Scientist: How does a nanobody grip a sheet that exposes glutamates and arginines alongside a few hydrophobic side chains? That is the problem at this site on a DUF4166 domain-containing protein from Pseudomonadota.

The target sequence: MTQSASLFQQAMGEEFGRLDAVLQRFHRLQGEHELEGRVQTGAPRTLLARLLGLALGTPRTAVEGEIHFELQASPDAETWTRIFPEQVMRSSMHLHQGGLVERLGPARLCFALRAVDGRLHMRLQRLYFLGIPCPGWLAPRIVAEETGVGQRLQFHIEAAVPLIGVVASYRGHLRLPEEKK

The starting nanobody: DVQLVESGGGSVQAGGSLRLSCAASGKNFIIEKMGWFRQAPGKEREGVAAGYADTGKTYYADSVKGRFTVSLDNAENTVYLQMNSLKPEDTALYYCAAVAKVFLPGGFHIWQLYWGQGTQVTVSS

Predicted complex (target, then binder):
Amino acid sequence: MTQSASLFQQAMGEEFGRLDAVLQRFHRLQGEHELEGRVQTGAPRTLLARLLGLALGTPRTAVEGEIHFELQASPDAETWTRIFPEQVMRSSMHLHQGGLVERLGPARLCFALRAVDGRLHMRLQRLYFLGIPCPGWLAPRIVAEETGVGQRLQFHIEAAVPLIGVVASYRGHLRLPEEKK
Amino acid sequence: DVQLVESGGGSVQAGGSLRLSCAASGKNFIIEKMGWFRQAPGKEREGVAAGYADTGKTYYADSVKGRFTVSLDNAENTVYLQMNSLKPEDTALYYCAAVAKVFLPGGFHIWQLYWGQGTQVTVSS
Repeated sequence: MTQSASLFQQAMGEEFGRLDAVLQRFHRLQGEHELEGRVQTGAPRTLLARLLGLALGTPRTAVEGEIHFELQASPDAETWTRIFPEQVMRSSMHLHQGGLVERLGPARLCFALRAVDGRLHMRLQRLYFLGIPCPGWLAPRIVAEETGVGQRLQFHIEAAVPLIGVVASYRGHLRLPEEKK
Repeated sequence: DVQLVESGGGSVQAGGSLRLSCAASGKNFIIEKMGWFRQAPGKEREGVAAGYADTGKTYYADSVKGRFTVSLDNAENTVYLQMNSLKPEDTALYYCAAVAKVFLPGGFHIWQLYWGQGTQVTVSS
């Protein structure tokens, strides 16, 4: 019955319990896990967005196919490896000052997490690129949401940087196995 | 950059065997895992088998369990797929794939997915 709180439980506090059950199951996972699903990706339209995508590991082609997801989770940090049909995106997450910090290549993204009608919404608060704070006029518009449907975690990510364009665009789901007693 | 080269495809009768191999070459990379995918005409590419370089852990699609064996030679950056008891349903273009950590100038690194060109396997009844 007693378990250490997951990274997301710590980041969300009481809001965590308002997430859909499948999202709570996913974000309580500890240790190493592999999940499968389906994904649809979008491609950047500018050279600079493609170069950023290479550095970040975000999708650089428009494709629909299988996604393989590898999780390494502890109460202090999580590593997410998303294997898209054409690319690999790996990021790590930890807490800083009560907020979730995601490191993705040269970028560090600080998020506020909220539960809205059972869905997870991630709102960007700060961005650092190569250790340098991103100025507000260059800050990306980010949609980062997770939704629960049955035993599926549905995800939708869009990130667009002013003057550069879309750097990340993918949506799909991961399937969770039936919970064991 | 990393290149994957498959070999070993061909035609066999049902019940026969084939062994595929795929070698990764290039500079400044470390293989994390290698595996095999296949695509039959008019169908989506599907995963067949994979092996992890660090743990030796393997994965198989349900349709090939007990018939196919994947193995990874870390010293040669080469993955093999031993295909036994082949069925006409195994007819497909087989692709090698690898996830590698690639080191770039300035101490920077990225993770990349690489694909081979594919090798045809045809199983006649």

Colleague: Charges that pair on binding must also shed water, so geometry matters as well as sign. Every structure and outcome here is computed rather than measured. Numbering is sequential along each chain, without an antibody scheme.

Scientist: The binder's Leu113, in CDR3, rests against target Glu86 and Gln87. Is the leucine 113 to phenylalanine variant predicted to be stronger or weaker than the starting design?

Colleague: Much weaker. No reliable bound arrangement emerges, perhaps because the rigid ring does not fit there.

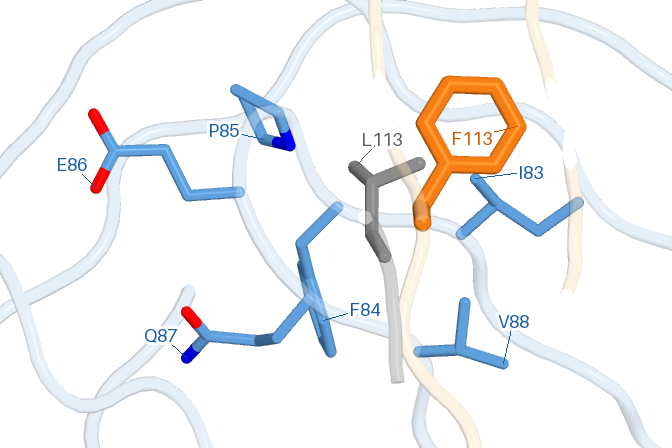
Leucine 113 to phenylalanine near target Glu86 and Gln87, with the old side chain gray, the new one orange and target residues blue. Each close-up shows one of several predicted models, with close polar atoms joined by dashes; the discussion ignores those that don't recur across predictions.

Scientist: In CDR2, Tyr59 has no consistent target contact. Is it true that tyrosine 59 to arginine worsens predicted binding?

Colleague: No, it improves it, making this the current lead. Arg59 lies against target Glu34 and forms a salt bridge with it, which probably explains the gain. Binder Lys57 also pairs with target Glu32, while binder Trp111 leaves target Val88.

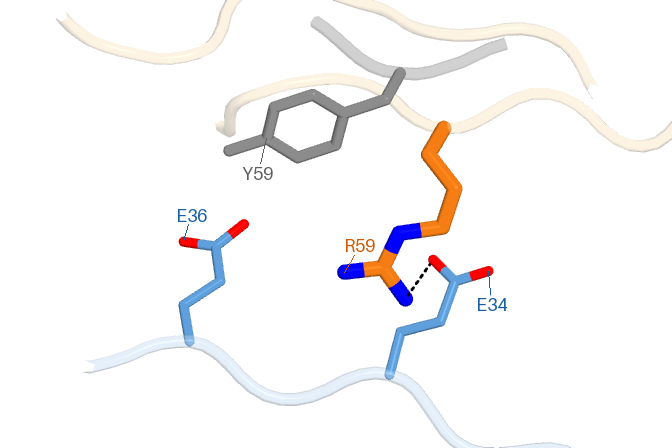
Tyrosine 59 to arginine, with target Glu34 and Glu36.

Scientist: CDR3's Phe108 sits against target Pro106. Does phenylalanine 108 to arginine disrupt association?

Colleague: Yes, predicted association weakens. Arg108 only grazes target Leu130, and a charge may be poorly suited to these nonpolar surroundings.

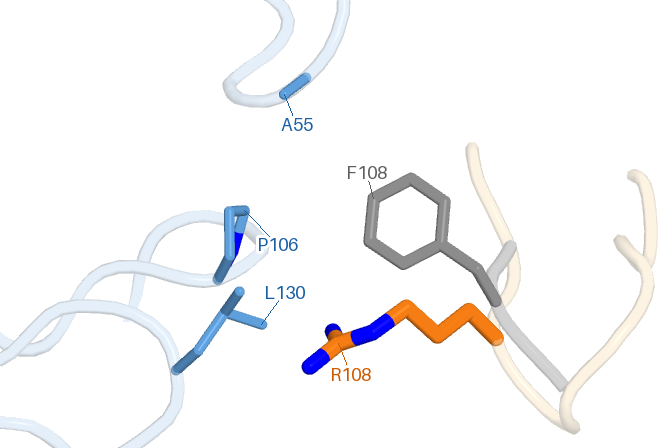
Phenylalanine 108 to arginine, with target Ala55, Pro106 and Leu130.

Scientist: With Arg59 in place, binder Leu113 still contacts target Glu86 and Gln87. Following leucine 113 to phenylalanine, how does this binder compare with the current lead?

Colleague: It is predicted to bind far worse, again without a dependable pose. Arg59 does not rescue it.

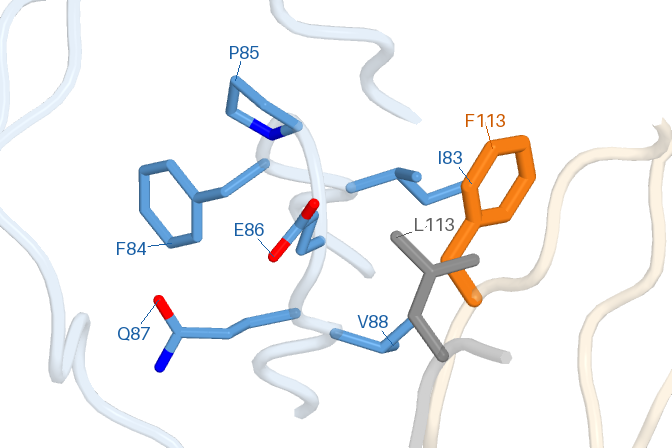
Leucine 113 to phenylalanine, with target residues Ile83 through Val88.

Scientist: Binder Arg59 has its salt bridge to target Glu34. Does arginine 59 to histidine favor or disfavor binding?

Colleague: The prediction disfavors it. His59 scarcely reaches Glu34, although binder Trp111 regains target Val88. Shorter and mostly neutral, histidine is presumably a poor substitute in an ion pair.

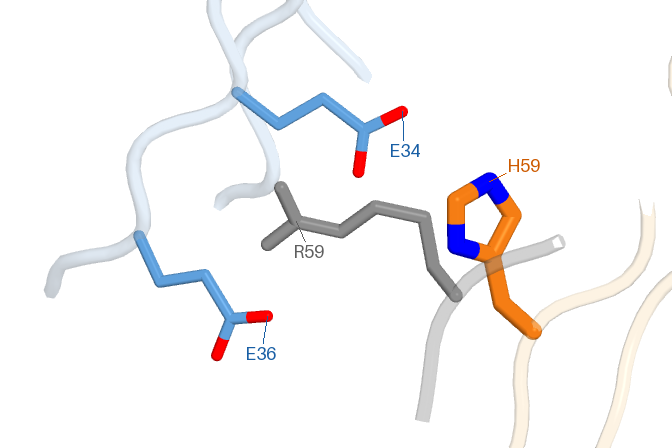
Arginine 59 to histidine, with target Glu34 and Glu36.

Scientist: Back to binder Phe108, against target Pro106. Is phenylalanine 108 to leucine stronger or weaker?

Colleague: Neither; it is predicted to be about level, and the current lead stays. Like arginine, leucine merely brushes target Leu130, so contacts do not explain their different outcomes. Nonpolar character may matter more than the ring.

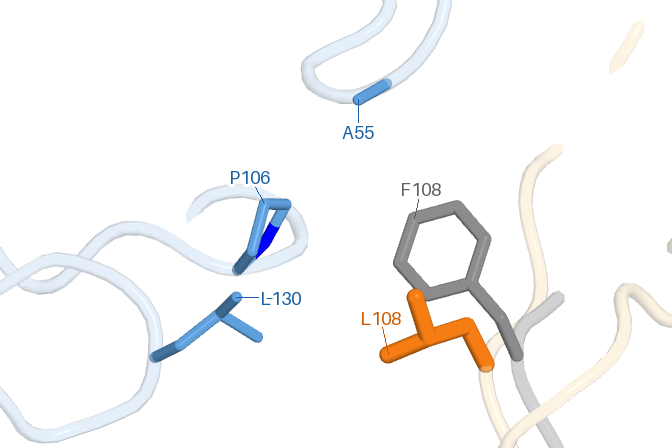
Phenylalanine 108 to leucine, with target Ala55, Pro106 and Leu130.

Scientist: Binder Lys57, in CDR2, pairs with target Glu32, and binder Leu113 contacts target Glu86 and Gln87. Do lysine 57 to arginine and leucine 113 to lysine together make a poorer binder?

Colleague: No, predicted binding is stronger, and both carry forward. Arg57 bridges to target Glu34, and Lys113 lies against target Ile83. Binder Val99 also gains Ile83, Trp111 regains target Val88, and Gln112 hydrogen bonds to target Arg60. CDR3 may be seating better, but neither replacement can be credited alone.

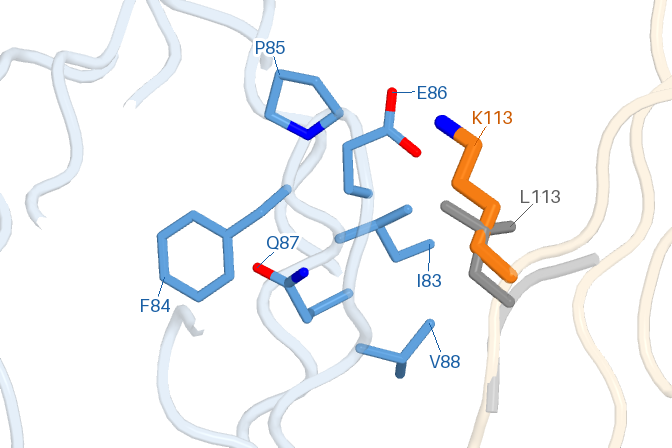
Leucine 113 to lysine, with target residues Ile83 through Val88.

Scientist: CDR3's Trp111 covers target Val88 and Arg90. Does tryptophan 111 to glutamate disrupt association?

Colleague: Yes, severely, in the prediction. Yet Glu111 still touches Val88 and forms a salt bridge with Arg90, while binder Lys113 gains target Pro85. An ion pair apparently cannot replace the broad surface that tryptophan buries.

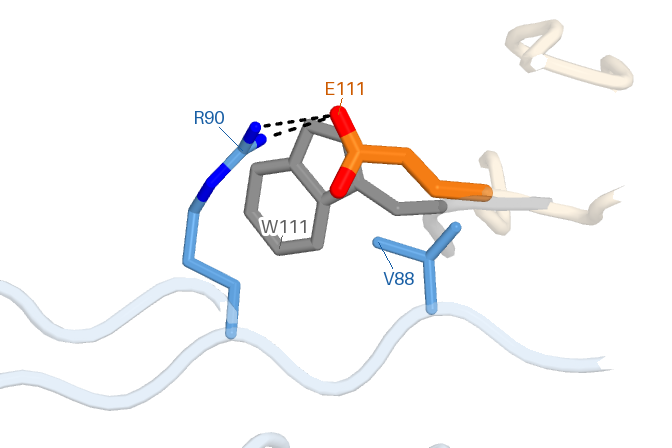
Tryptophan 111 to glutamate, with target Val88 and Arg90.

Scientist: Binder Lys113 rests on target Ile83. After lysine 113 to phenylalanine, how does binding compare?

Colleague: It is predicted to be far worse, with no trustworthy pose. Phenylalanine fares badly whether it replaces leucine or lysine, suggesting a problem of shape beyond any lost charge.

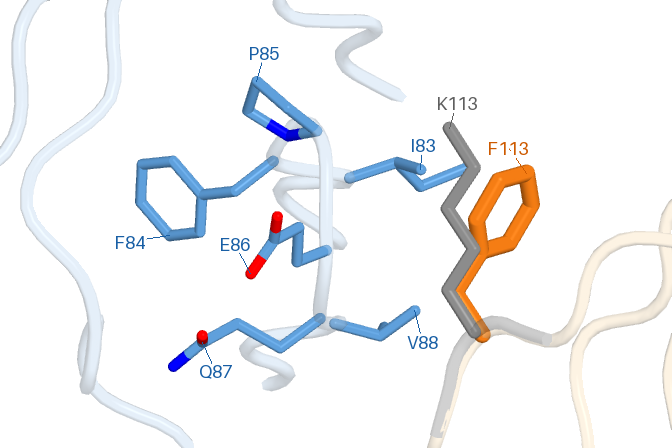
Lysine 113 to phenylalanine, with target residues Ile83 through Val88.

Scientist: CDR2's Tyr52 lies against target Glu34 and Glu70, hydrogen bonding to both. What does tyrosine 52 to lysine do for binding?

Colleague: It favors predicted binding and becomes the current lead. Lys52 forms a salt bridge with Glu70, though binder Arg57 loses its bridge to Glu34. A flexible cation probably suits these clustered carboxylates better than a neutral ring.

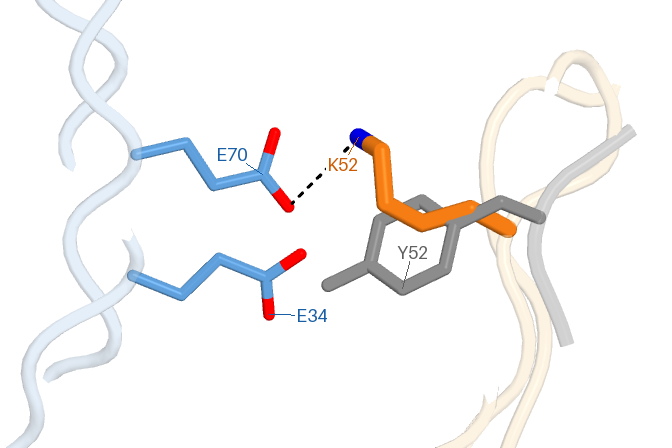
Tyrosine 52 to lysine, with target Glu34 and Glu70.

Scientist: In CDR1, Lys33 also pairs with target Glu70. Is the lysine 33 to glutamine variant stronger or weaker?

Colleague: Stronger, as modelled, so it is kept. Gln33 hydrogen bonds to Glu70, binder Lys52 adds a bridge to target Glu34, and binder Arg59 shifts its packing from Glu34 to target His68. A neutral donor may relieve crowding of positive charges around Glu70.

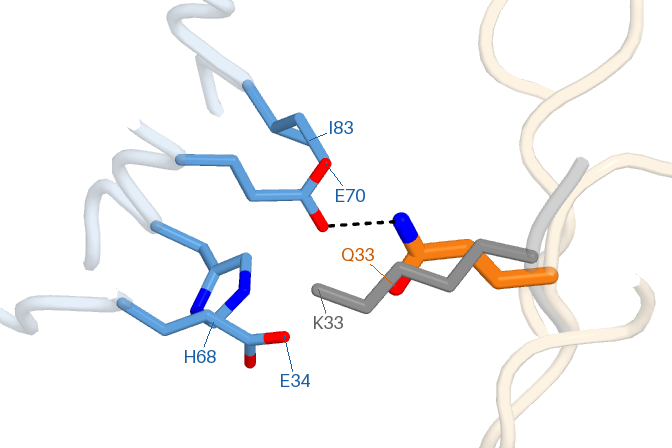
Lysine 33 to glutamine, with target Glu34, His68, Glu70 and Ile83.

Scientist: So binder Lys52 now bridges target Glu34 and Glu70. Would lysine 52 to asparagine bind more poorly?

Colleague: Yes, that is the prediction. Asn52 hardly touches Glu70, probably lacking both reach and charge. New contacts from binder Lys113 to target Gln87 and binder Trp115 to target Glu86 do not compensate.

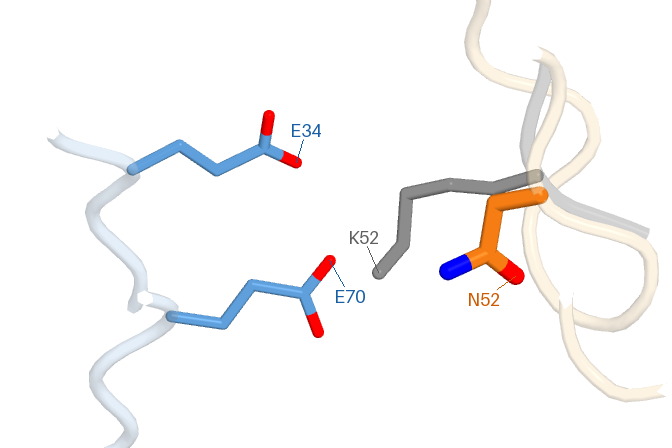
Lysine 52 to asparagine, with target Glu34 and Glu70.

Scientist: In the current lead, Lys113 lies along target Ile83 and Pro85 and hydrogen bonds to the backbone of target Phe84. Does lysine 113 to tyrosine disrupt association?

Colleague: Yes, predicted association falls sharply, and no convincing pose remains. Tyrosine can donate a hydrogen bond but fares like phenylalanine, again pointing to the ring.

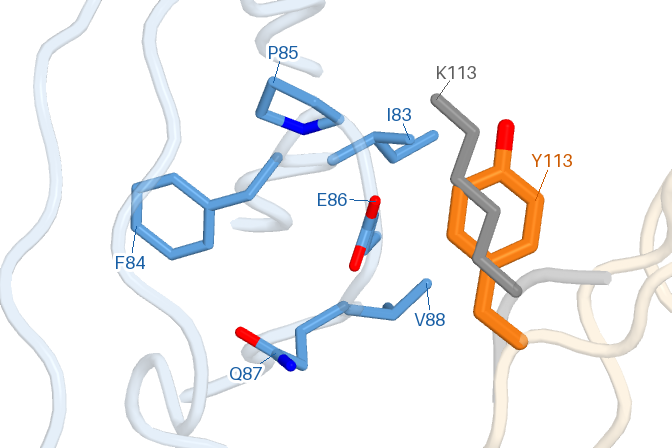
Lysine 113 to tyrosine, with target residues Ile83 through Val88.

Scientist: The binder's own Glu32, in CDR1, pairs with target Arg90, while binder Arg57 now just grazes target Glu32. Following glutamate 32 to leucine and arginine 57 to leucine, how does it compare?

Colleague: It is predicted to bind worse. Neither leucine keeps a consistent contact, though binder Trp111 gains target Thr81. Losing the Arg90 bridge is a plausible cause, but the replacements are not separated.

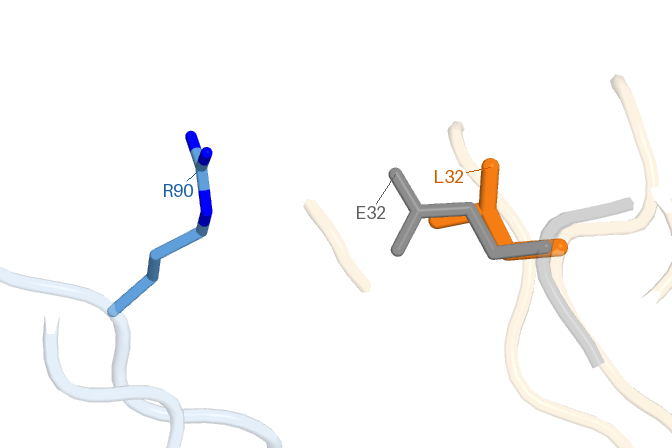
Glutamate 32 to leucine, with target Arg90.

Scientist: Binder Lys52 bridges target Glu34 and Glu70; binder Arg59 bridges Glu34 and both packs against and hydrogen bonds to target His68. Do lysine 52 to tyrosine and arginine 59 to tyrosine together favor binding?

Colleague: They strongly disfavor it in the prediction. Tyr52 hydrogen bonds to Glu34, His68 and Glu70, but Tyr59 scarcely meets Glu34. Binder Arg57 regains Glu34, and binder Gln112 bonds to the backbone of target Glu86. These additions seemingly cannot offset the lost charges.

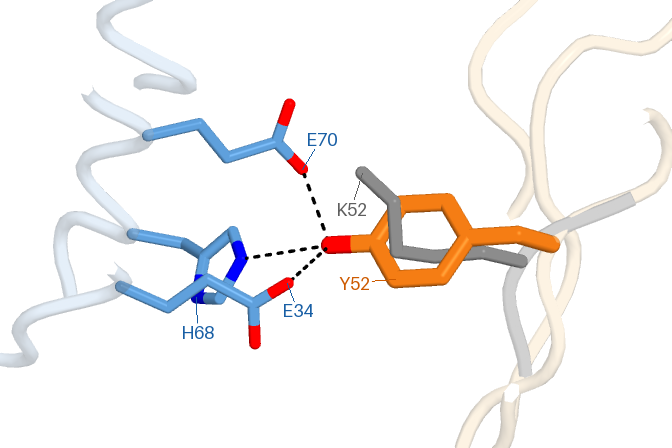
Lysine 52 to tyrosine, with target Glu34, His68 and Glu70.

Scientist: Is arginine 59 to tyrosine alone, at that contact with target Glu34 and His68, stronger or weaker than the current lead?

Colleague: It is predicted to be much weaker. Tyr59 only skims target Glu34 and Glu36, so the lost salt bridge and His68 contact probably matter. This replacement could account for the preceding drop by itself.

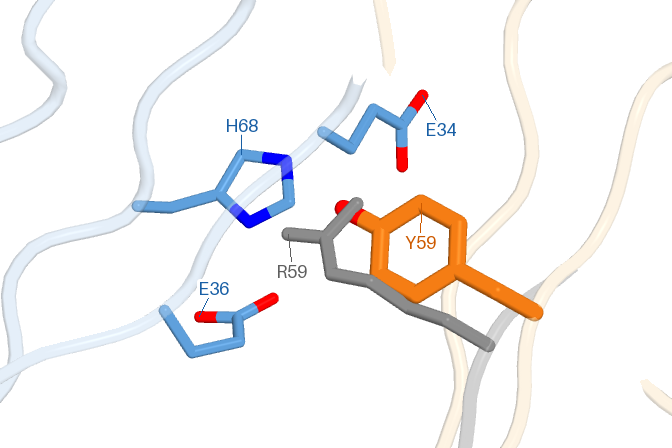
Arginine 59 to tyrosine, with target Glu34, Glu36 and His68.

Scientist: Which design is best overall?

Colleague: The one carrying Gln33, Lys52, Arg57, Arg59 and Lys113. It is predicted to bind far better than the start, with a confidently modelled interface.

Its sequence: DVQLVESGGGSVQAGGSLRLSCAASGKNFIIEQMGWFRQAPGKEREGVAAGKADTGRTRYADSVKGRFTVSLDNAENTVYLQMNSLKPEDTALYYCAAVAKVFLPGGFHIWQKYWGQGTQVTVSS

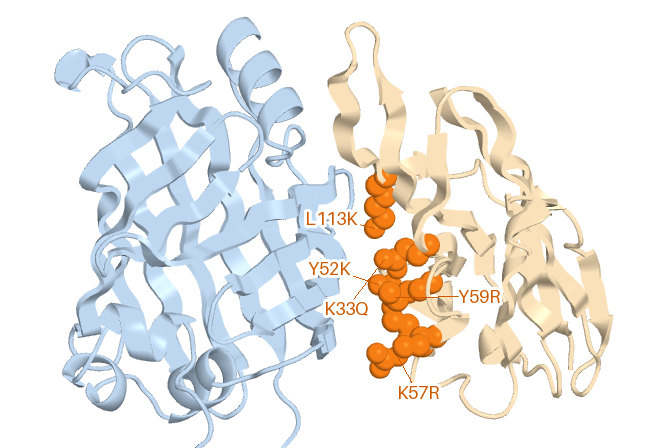
The final complex, target pale blue and binder pale orange, with side chains that differ from the start as orange spheres.

Scientist: What does this target want from a binder?

Colleague: The predictions favor long cations at binder positions 52 and 59, facing target Glu34, Glu70 and His68, with neutral glutamine beside them at 33. They favor tryptophan at 111 over target Val88 and Arg90, and a nonaromatic chain at 113, where lysine follows the target's Ile83 to Pro85 stretch. Position 108 accepts phenylalanine or leucine.

Supporting contacts, not varied individually, join binder Glu32 to target Arg90, Val99 to Ile83 and Val88, and Gln112 to Arg60. From the binder's framework, Glu44 reaches target Arg38, Gly47 reaches Glu66, and Trp115 bonds to the Pro85 backbone.

The predictions argue against aromatic rings at 113, glutamate at 111, arginine at 108, and the neutral side chains tried at 52 and 59. Extra positive charge is not always favored, even facing glutamates, as position 33 shows.